# A helical minibinder on a tetratricopeptide repeat protein

The surface covered by the binder was largely helical, with nonpolar patches set among polar and charged side chains. It belonged to a tetratricopeptide repeat protein from an unclassified Mesorhizobium. The 79-residue binder laid its first helix across this surface, with further contacts from its second and third. All structures and binding effects described here were computed, not observed.

Target sequence: MFKLLASIGKLISWLRASPPIDEADEPFRFTPELVSQAEQGDAVAQTMLATAYHEGLGVKRDPESAYRWFRAAADQGHAGAAAIVAVSYDLGIVVERDPVMASYWAARSKAAGNQLGDALFVSCVEKLNDDERARLKELLTQSA

Starting binder: NRRRRRERRLFKIEVYLLVMYLKSRIRDNGDDLTEEQLEKLRELIEDLEEALKNGSGGDEEEVAEVYTEAVEKLKEIFR

Structure prediction before any mutation:
Amino acid sequence: MFKLLASIGKLISWLRASPPIDEADEPFRFTPELVSQAEQGDAVAQTMLATAYHEGLGVKRDPESAYRWFRAAADQGHAGAAAIVAVSYDLGIVVERDPVMASYWAARSKAAGNQLGDALFVSCVEKLNDDERARLKELLTQSA
Amino acid sequence: NRRRRRERRLFKIEVYLLVMYLKSRIRDNGDDLTEEQLEKLRELIEDLEEALKNGSGGDEEEVAEVYTEAVEKLKEIFR
């Protein structure tokens, strides 16, 4: 028990010490230009801005702002952002855990070609009871 | 090669999002994971981050192979 908790603590410390991605090609650099593009509705810029808030890259870490920008991009069909919205519902990050909404956004991500969305969809749907599956089916039919 | 750079940037975003997912899983649900699951997740994160560093030179096929393999291994970890 204590050994497992110590192992998790070491792994979390290791995650935070990981070297940053090359900033010259980093899509997530927080800049006024990125903010402007995201505000103008560019889904890729919205995903990049959301990532900057999520990780604290050039801006203070802000999970709520990150979620809002991921959701904006996901609403426009950005496959990777939809996968992250699905994760948010699956784990209860910023939003209350909701396995139907997690499955819905995983399905949207999968349909847009994202492999993480495909994996999430299988995992999330297995957790649903019959009523939840019926609701998911209705949501997917309406989004078609 | 502005088009090629944009395509590399777009794919890098997908790989980074998977890394974010794996880290979130450990941070938020780590207490429910075995040591074996944690070690396998750590290895996936290392492989993906290394692929991101190497892929800066435009080797998109190698990065895509690492990403695809990571997703398949992730399915196995949580079966």
């Amino acid at each position: 028990m204590f050994k497992l908790l110590a192992s998790i603590g070491k792994l979390i410390s290791w995650l935070r010490a990981s070297p940053p991605i090359d900033e010259a090609d980093e899509p997530f650099r927080f800049t006024p230009e990125l903010v402007s593009q995201a505000e103008q509705g560019d889904a890729v810029a919205q995903t990049m801005l959301a990532t900057a808030y999520h990780e604290g890259l050039g801006v203070k870490r802000d999970p709520e702002s990150a979620y809002r920008w991921f959701r904006a991009a996901a609403d426009q069909g950005h496959a990777g952002a939809a996968a992250i919205v699905a994760v948010s519902y699956d784990l209860g990050i910023v939003v209350e855990r909701d396995p139907v909404m997690a499955s819905y956004w995983a399905a949207r991500s999968k349909a847009a070609g994202n492999q993480l969305g495909d994996a999430l969809f299988v995992s999330c749907v297995e957790k649903l009871n019959d009523d939840e599956r019926a609701r998911l089916k209705e949501l997917l039919t309406q989004s078609a | 090669n502005r088009r090629r750079r944009r395509e590399r940037r777009l794919f890098k975003i997908e790989v980074y999002l998977l890394v974010m997912y794996l880290k979130s899983r450990i941070r938020d649900n780590g207490d429910d994971l075995t040591e074996e699951q944690l070690e396998k997740l750590r290895e996936l994160i290392e492989d993906l981050e290394e692929a991101l560093k190497n892929g800066s030179g435009g080797d998109e096929e190698e990065v895509a192979e690492v990403y695809t393999e990571a997703v398949e291994k992730l399915k196995e970890i949580f079966r």

Each variant was made from the best design so far. Residues belong to the binder unless marked as the target's.

## The first helix and its nonpolar partners

Tyr21Lys replaced a ring resting on target Val87, Leu116 and Leu120. On this prediction, the edit would make binding much weaker. No reliable pose emerged, plausibly because this nonpolar patch offered a charge little compensation for losing water.

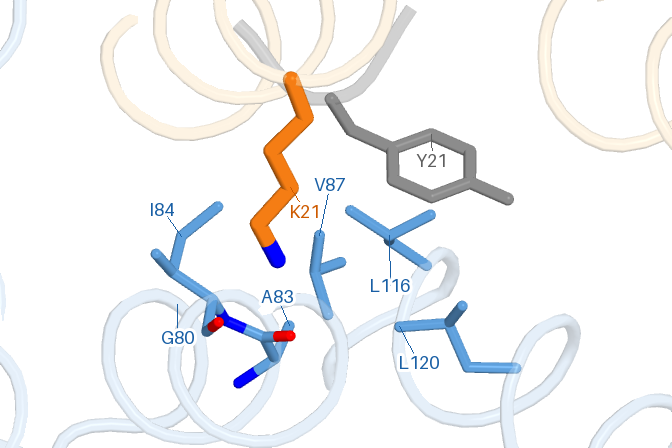
Tyr21Lys overlaid on the earlier pose near target Val87, Leu116 and Leu120, with the old side chain gray, the new orange and target residues blue. Dashes in these pictures mark polar contacts in a single prediction; some don't hold up in repeat predictions, and the text doesn't count them.

Tyr21Glu + Asp31Ser changed the same tyrosine and an aspartate that grazed target Ile8. For this binder, predicted association was disfavored relative to the starting design. Its placement was uncertain, but the patch probably suited neither sign of charge.

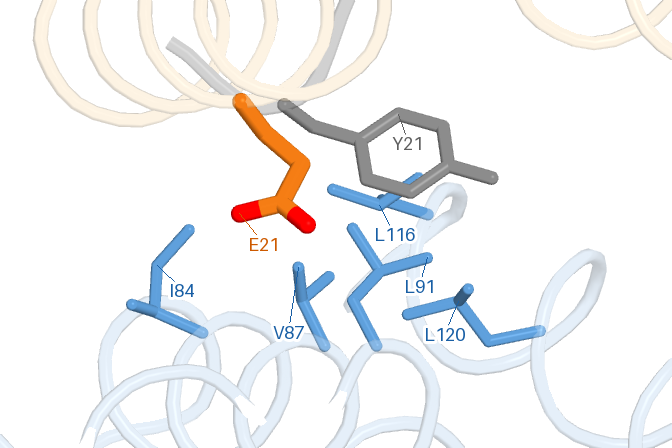
Tyr21Glu overlaid on the earlier pose near target Val87, Leu116 and Leu120.

Leu18Ala + Lys23Met altered residues lying against target Leu116 and Leu15, respectively. The variant was expected to associate far less readily. Without a dependable pose or separate tests, neither edit could be singled out.

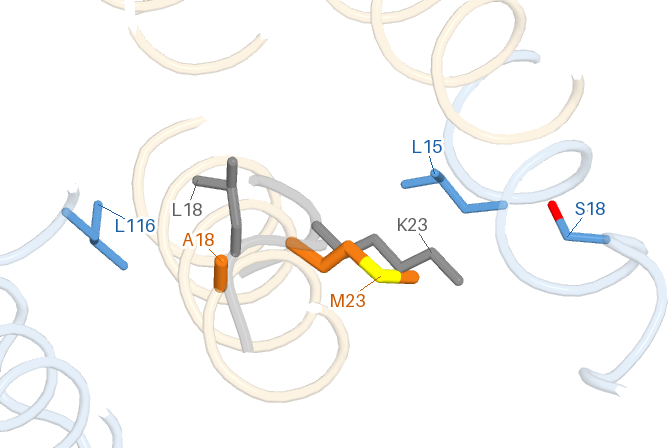
Leu18Ala + Lys23Met overlaid on the earlier pose near target Leu15 and Leu116.

Leu10Glu put an acid where leucine touched target Val44. Binding was predicted to become much stronger, and the edit was kept. Glu10 still met that valine, while Leu17 gained contact with target Thr47 and Arg25 with target Leu91. These additions hardly explained so large a gain; glutamate may also have offset the helix's arginine-rich beginning.

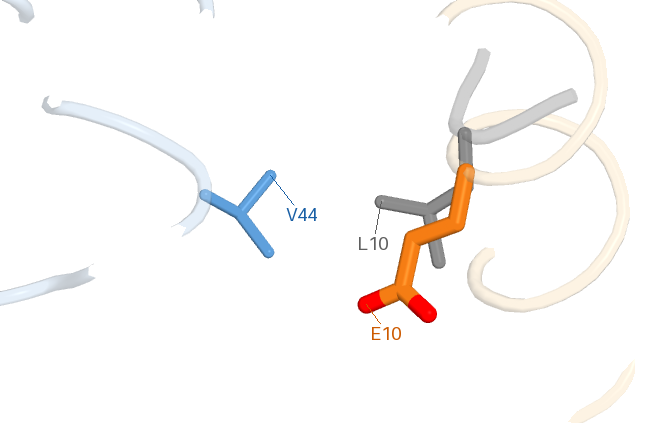
Leu10Glu beside target Val44.

## The middle of the first helix and the flanking contacts

Ser24Glu + Asp47Glu changed a serine hydrogen-bonded to target His54 and a second-helix residue with no lasting target contact. Modelled association was disfavored relative to the best design so far. The binder shifted, Glu24 only brushed target Leu91, and Arg25 and Asn29 left that leucine, suggesting that glutamate fitted poorly at position 24.

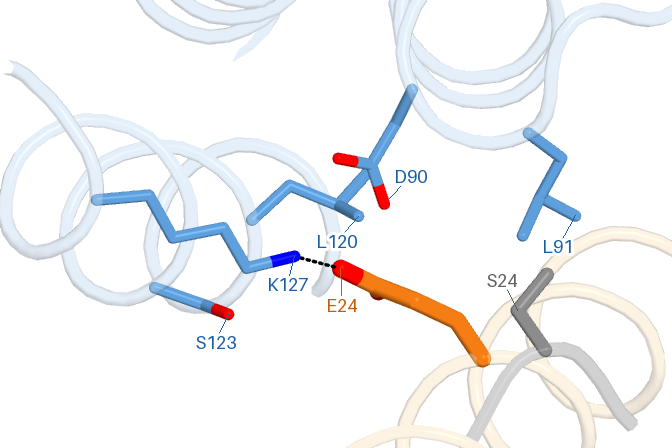
Ser24Glu near target Asp90 and Leu91, with the old binder overlaid on the new pose.

Leu17Asn placed an amide where leucine nestled among target Thr47, Phe70, Gly80 and Ile84. This variant was computed to associate far less readily. Asn17 hydrogen-bonded to target Thr51 and still touched target Phe70 and Ile84, but Met20 and Tyr21 lost some packing. The new bond probably could not repay the cost of burying a polar group.

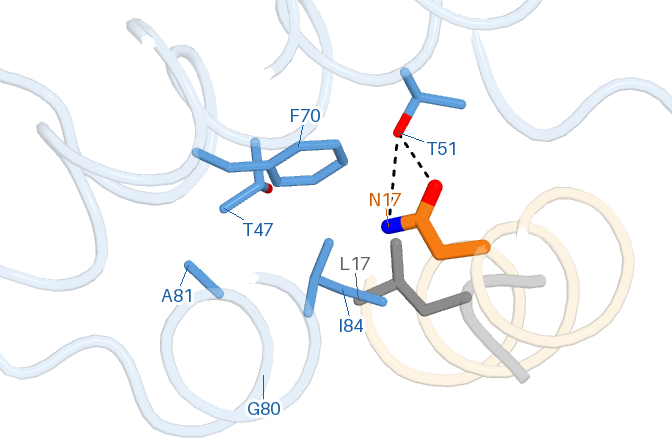
Leu17Asn among target Thr47, Thr51, Phe70 and Ile84.

Asn29Asp + Thr68Ser altered a contact with target Leu91 and a third-helix hydrogen bond to target Gln115. On this prediction, the pair would weaken binding. Ser68 preserved the bond, whereas Asp29 scarcely reached the leucine, perhaps because a charge was a poor neighbor for it.

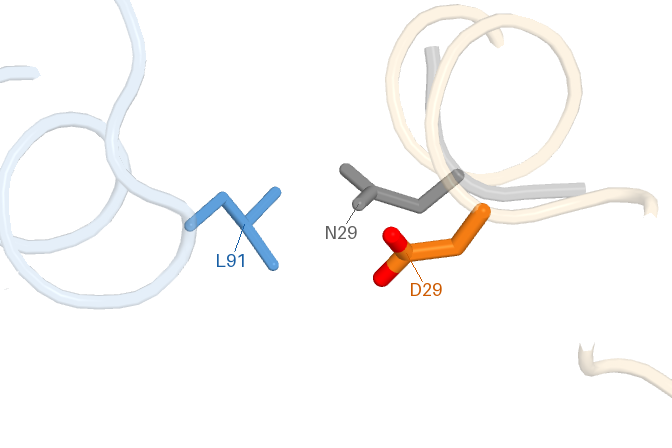
Asn29Asp beside target Leu91.

Arg25Gly + Arg42Trp replaced one arginine lying on target Leu91 and another, in the second helix, on target Leu11 and Trp14. Predicted association was strongly disfavored. The binder could not be placed reliably; glycine may have destabilized the helix, or tryptophan crowded its neighbors.

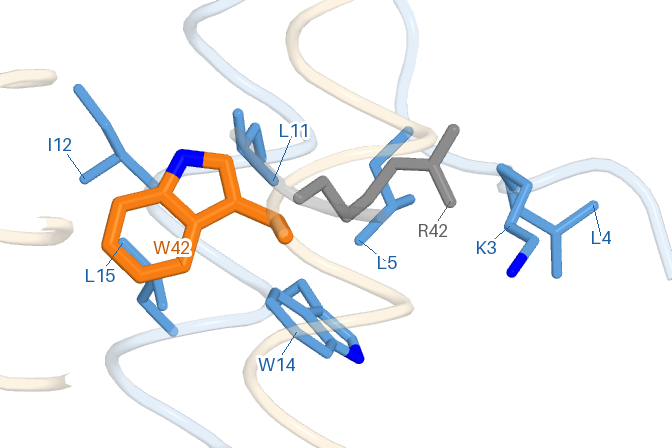
Arg42Trp overlaid on the earlier pose near target Leu11 and Trp14.

Phe11Gln + Met20Ile changed a phenylalanine with no persistent target partner and a methionine touching target Thr51, His54, Glu55, Phe70 and Ile84. The variant was predicted to associate more readily, and both edits were carried forward. Ile20 retained target His54, Glu55 and Ile84, and Lys23 gained a salt bridge to target Glu55. A less flexible side chain at 20 or a more polar one at 11 could have helped.

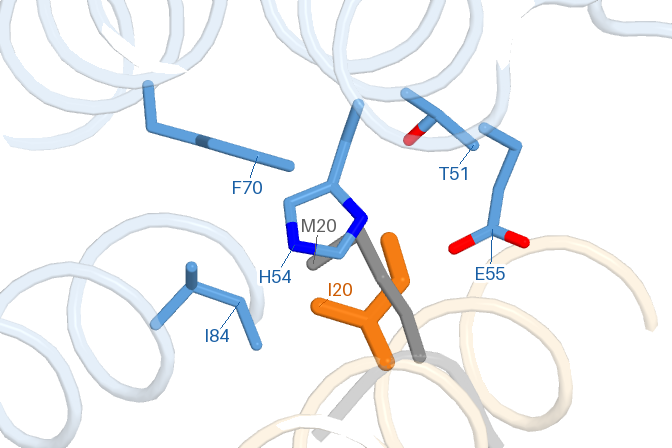
Met20Ile among target His54, Glu55, Phe70 and Ile84.

Ile20Ser put a small hydroxyl-bearing residue where isoleucine met target His54, Glu55 and Ile84. Computed binding became much weaker. Ser20 hydrogen-bonded to the histidine and glutamate, but contact with target Ile84 disappeared, as did the Lys23 salt bridge. Nonpolar bulk apparently mattered more here than added hydrogen bonds.

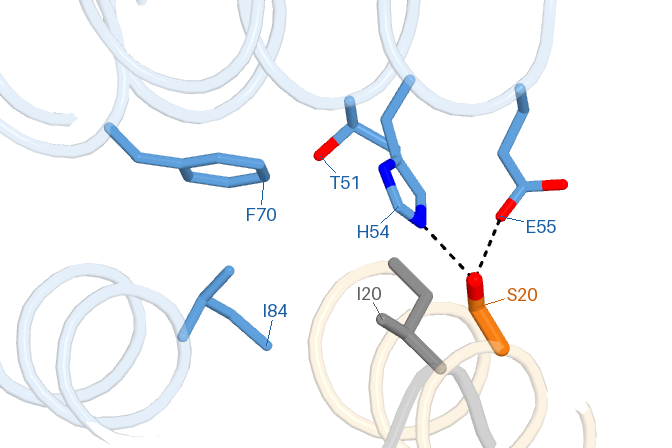
Ile20Ser beside target His54, Glu55 and Ile84.

Ile13Asn + Arg27Met replaced an isoleucine against target Phe28 and Met48 and an arginine near the like charge of target Arg61. Association was heavily disfavored in the model. The binder shifted, Asn13 kept both partners and hydrogen-bonded to target Thr51, and Met27 reached target Leu15. Burying the amide may have outweighed any relief from charge repulsion.

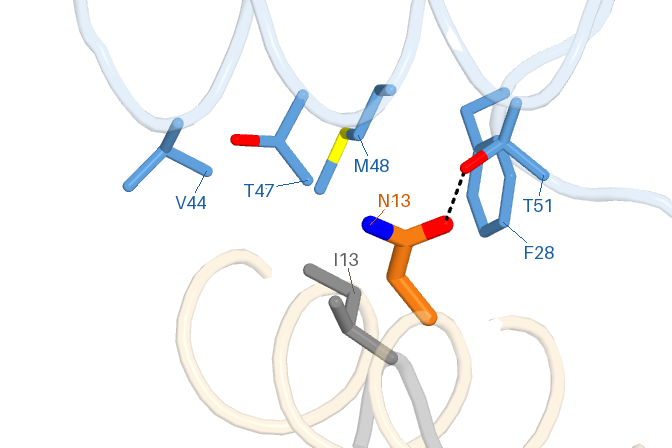
Ile13Asn among target Phe28, Met48 and Thr51.

Tyr21Ala + Leu38Ile removed the ring from target Val87, Leu116 and Leu120 and reshaped a second-helix contact with target Ile8 and Leu11. The variant was expected to associate less readily. In a shifted pose, Ala21 reached only target Leu116 and Ile38 had no stable partner, so lost packing at either site could have been responsible.

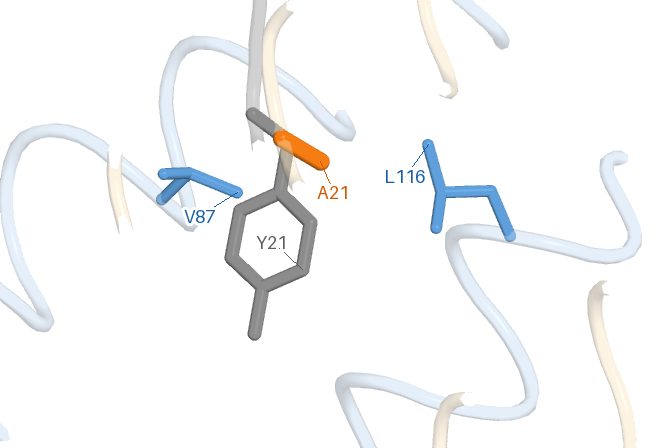
Tyr21Ala near target Val87 and Leu116, with the old binder overlaid on the new pose.

Tyr21Phe + Ser24Thr removed that ring's hydroxyl and enlarged a serine that by then only skimmed target His54, Val87, Leu91 and Ile93. On this prediction, binding would be much weaker. Phe21 lost target Leu120, Thr24 hydrogen-bonded to target His54, Ile20 left target Ile84, and the Lys23 salt bridge broke. Either small change might have disturbed a close fit.

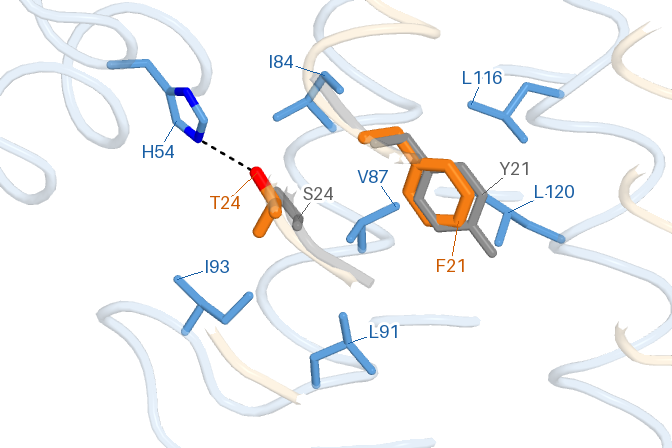
Tyr21Phe + Ser24Thr among target His54, Val87, Leu116 and Leu120.

## Along the first and third helices

Tyr16Ser + Val71Ile changed a ring against target Phe28 and Thr51 and a third-helix valine against target Gln115. Predicted association was favored over the best design so far, and both edits were retained. Ser16 still touched target Phe28, while Ile71 added target Leu116 to its contacts. The longer reach may have helped, although neither edit was tested alone.

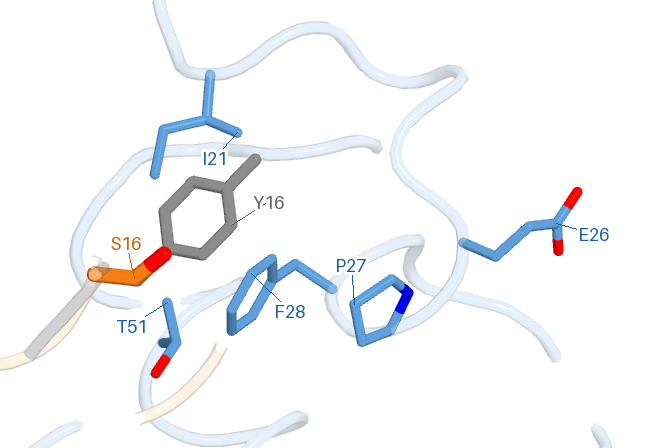
Tyr16Ser near target Phe28 and Thr51.

Ser24Glu, now alone, replaced the serine lightly touching target His54, Val87, Leu91 and Ile93. The variant was computed to associate less readily. Glu24 hydrogen-bonded to target His54 and met target Ile93, but the binder moved, separating Leu18 from target Leu116, and Lys23 and Ile26 from target Leu15. Room at position 24 seemed limited.

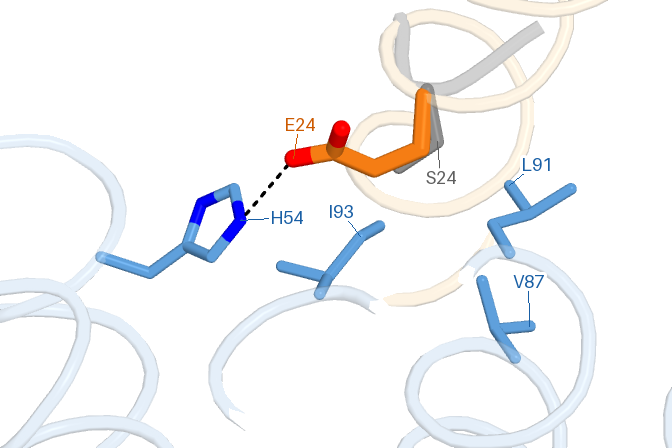
Ser24Glu near target His54 and Ile93, with the old binder overlaid on the new pose.

Lys23Arg + Glu72Arg changed the lysine that touched target Leu15 and paired with target Glu55, plus a glutamate lacking any regular target contact. Predicted binding was about the same, and the edits were not kept. Arg23 lost the salt bridge but lay against target Leu15 and Pro20 and hydrogen-bonded to that leucine's backbone, possibly an even exchange.

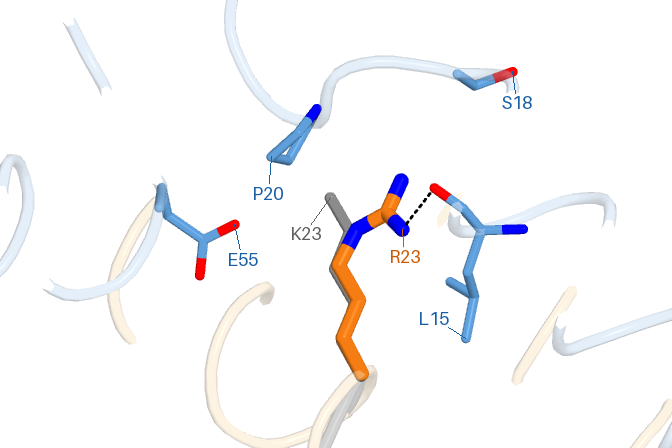
Lys23Arg near target Leu15, Pro20 and Glu55.

Leu17Asn + Asn29Asp altered the leucine among target Thr47, Phe70, Gly80 and Ile84 and the asparagine on target Leu91. Modelled association was strongly disfavored. Asn17 bonded to target Thr51 but, of its old partners, kept only target Ile84, and Asp29 made just glancing contact. Given its earlier effect alone, Leu17Asn probably accounted for much of the loss.

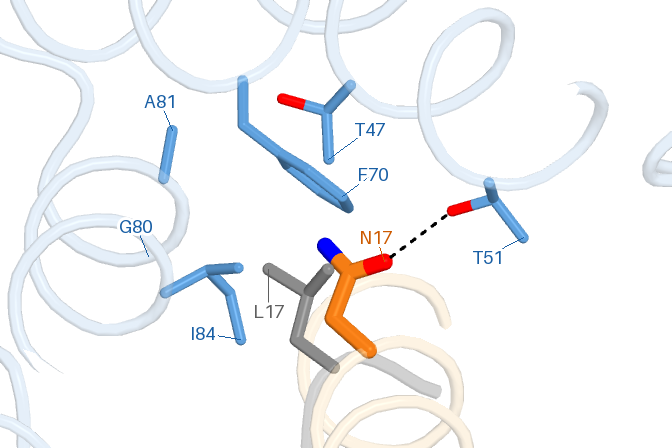
Leu17Asn near target Thr51, Phe70, Gly80 and Ile84.

## The interface as a whole

The best design overall carried Leu10Glu + Phe11Gln + Tyr16Ser + Met20Ile + Val71Ile and was predicted to bind much more strongly than the starting binder.

Final binder: NRRRRRERREQKIEVSLLVIYLKSRIRDNGDDLTEEQLEKLRELIEDLEEALKNGSGGDEEEVAEVYTEAIEKLKEIFR

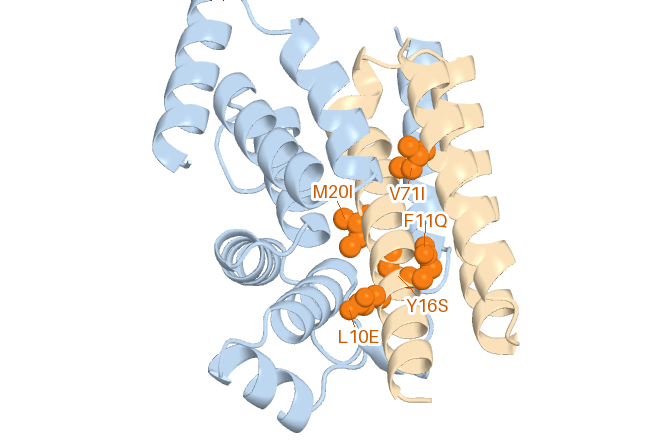
The final complex, with the target pale blue, the binder pale orange and side chains that differ from the start as orange spheres.

The predictions favored a nonpolar stripe along the first helix: Ile13 on target Phe28 and Met48, Leu17 on target Phe70 and Ile84, Ile20 beside it, and Leu18 and Tyr21 around target Leu116. Single edits supported this most directly at positions 17, 20 and 21. Around the stripe, they favored glutamate at 10 and a small serine at 24, and tolerated lysine or arginine at 23. Gln11, Ser16 and Ile71 were supported only as members of pairs.

The changes to avoid, on these predictions, were charge at 21, added bulk at 24 and small polar residues at 17, 20 and probably 13, even where they formed new hydrogen bonds with the target.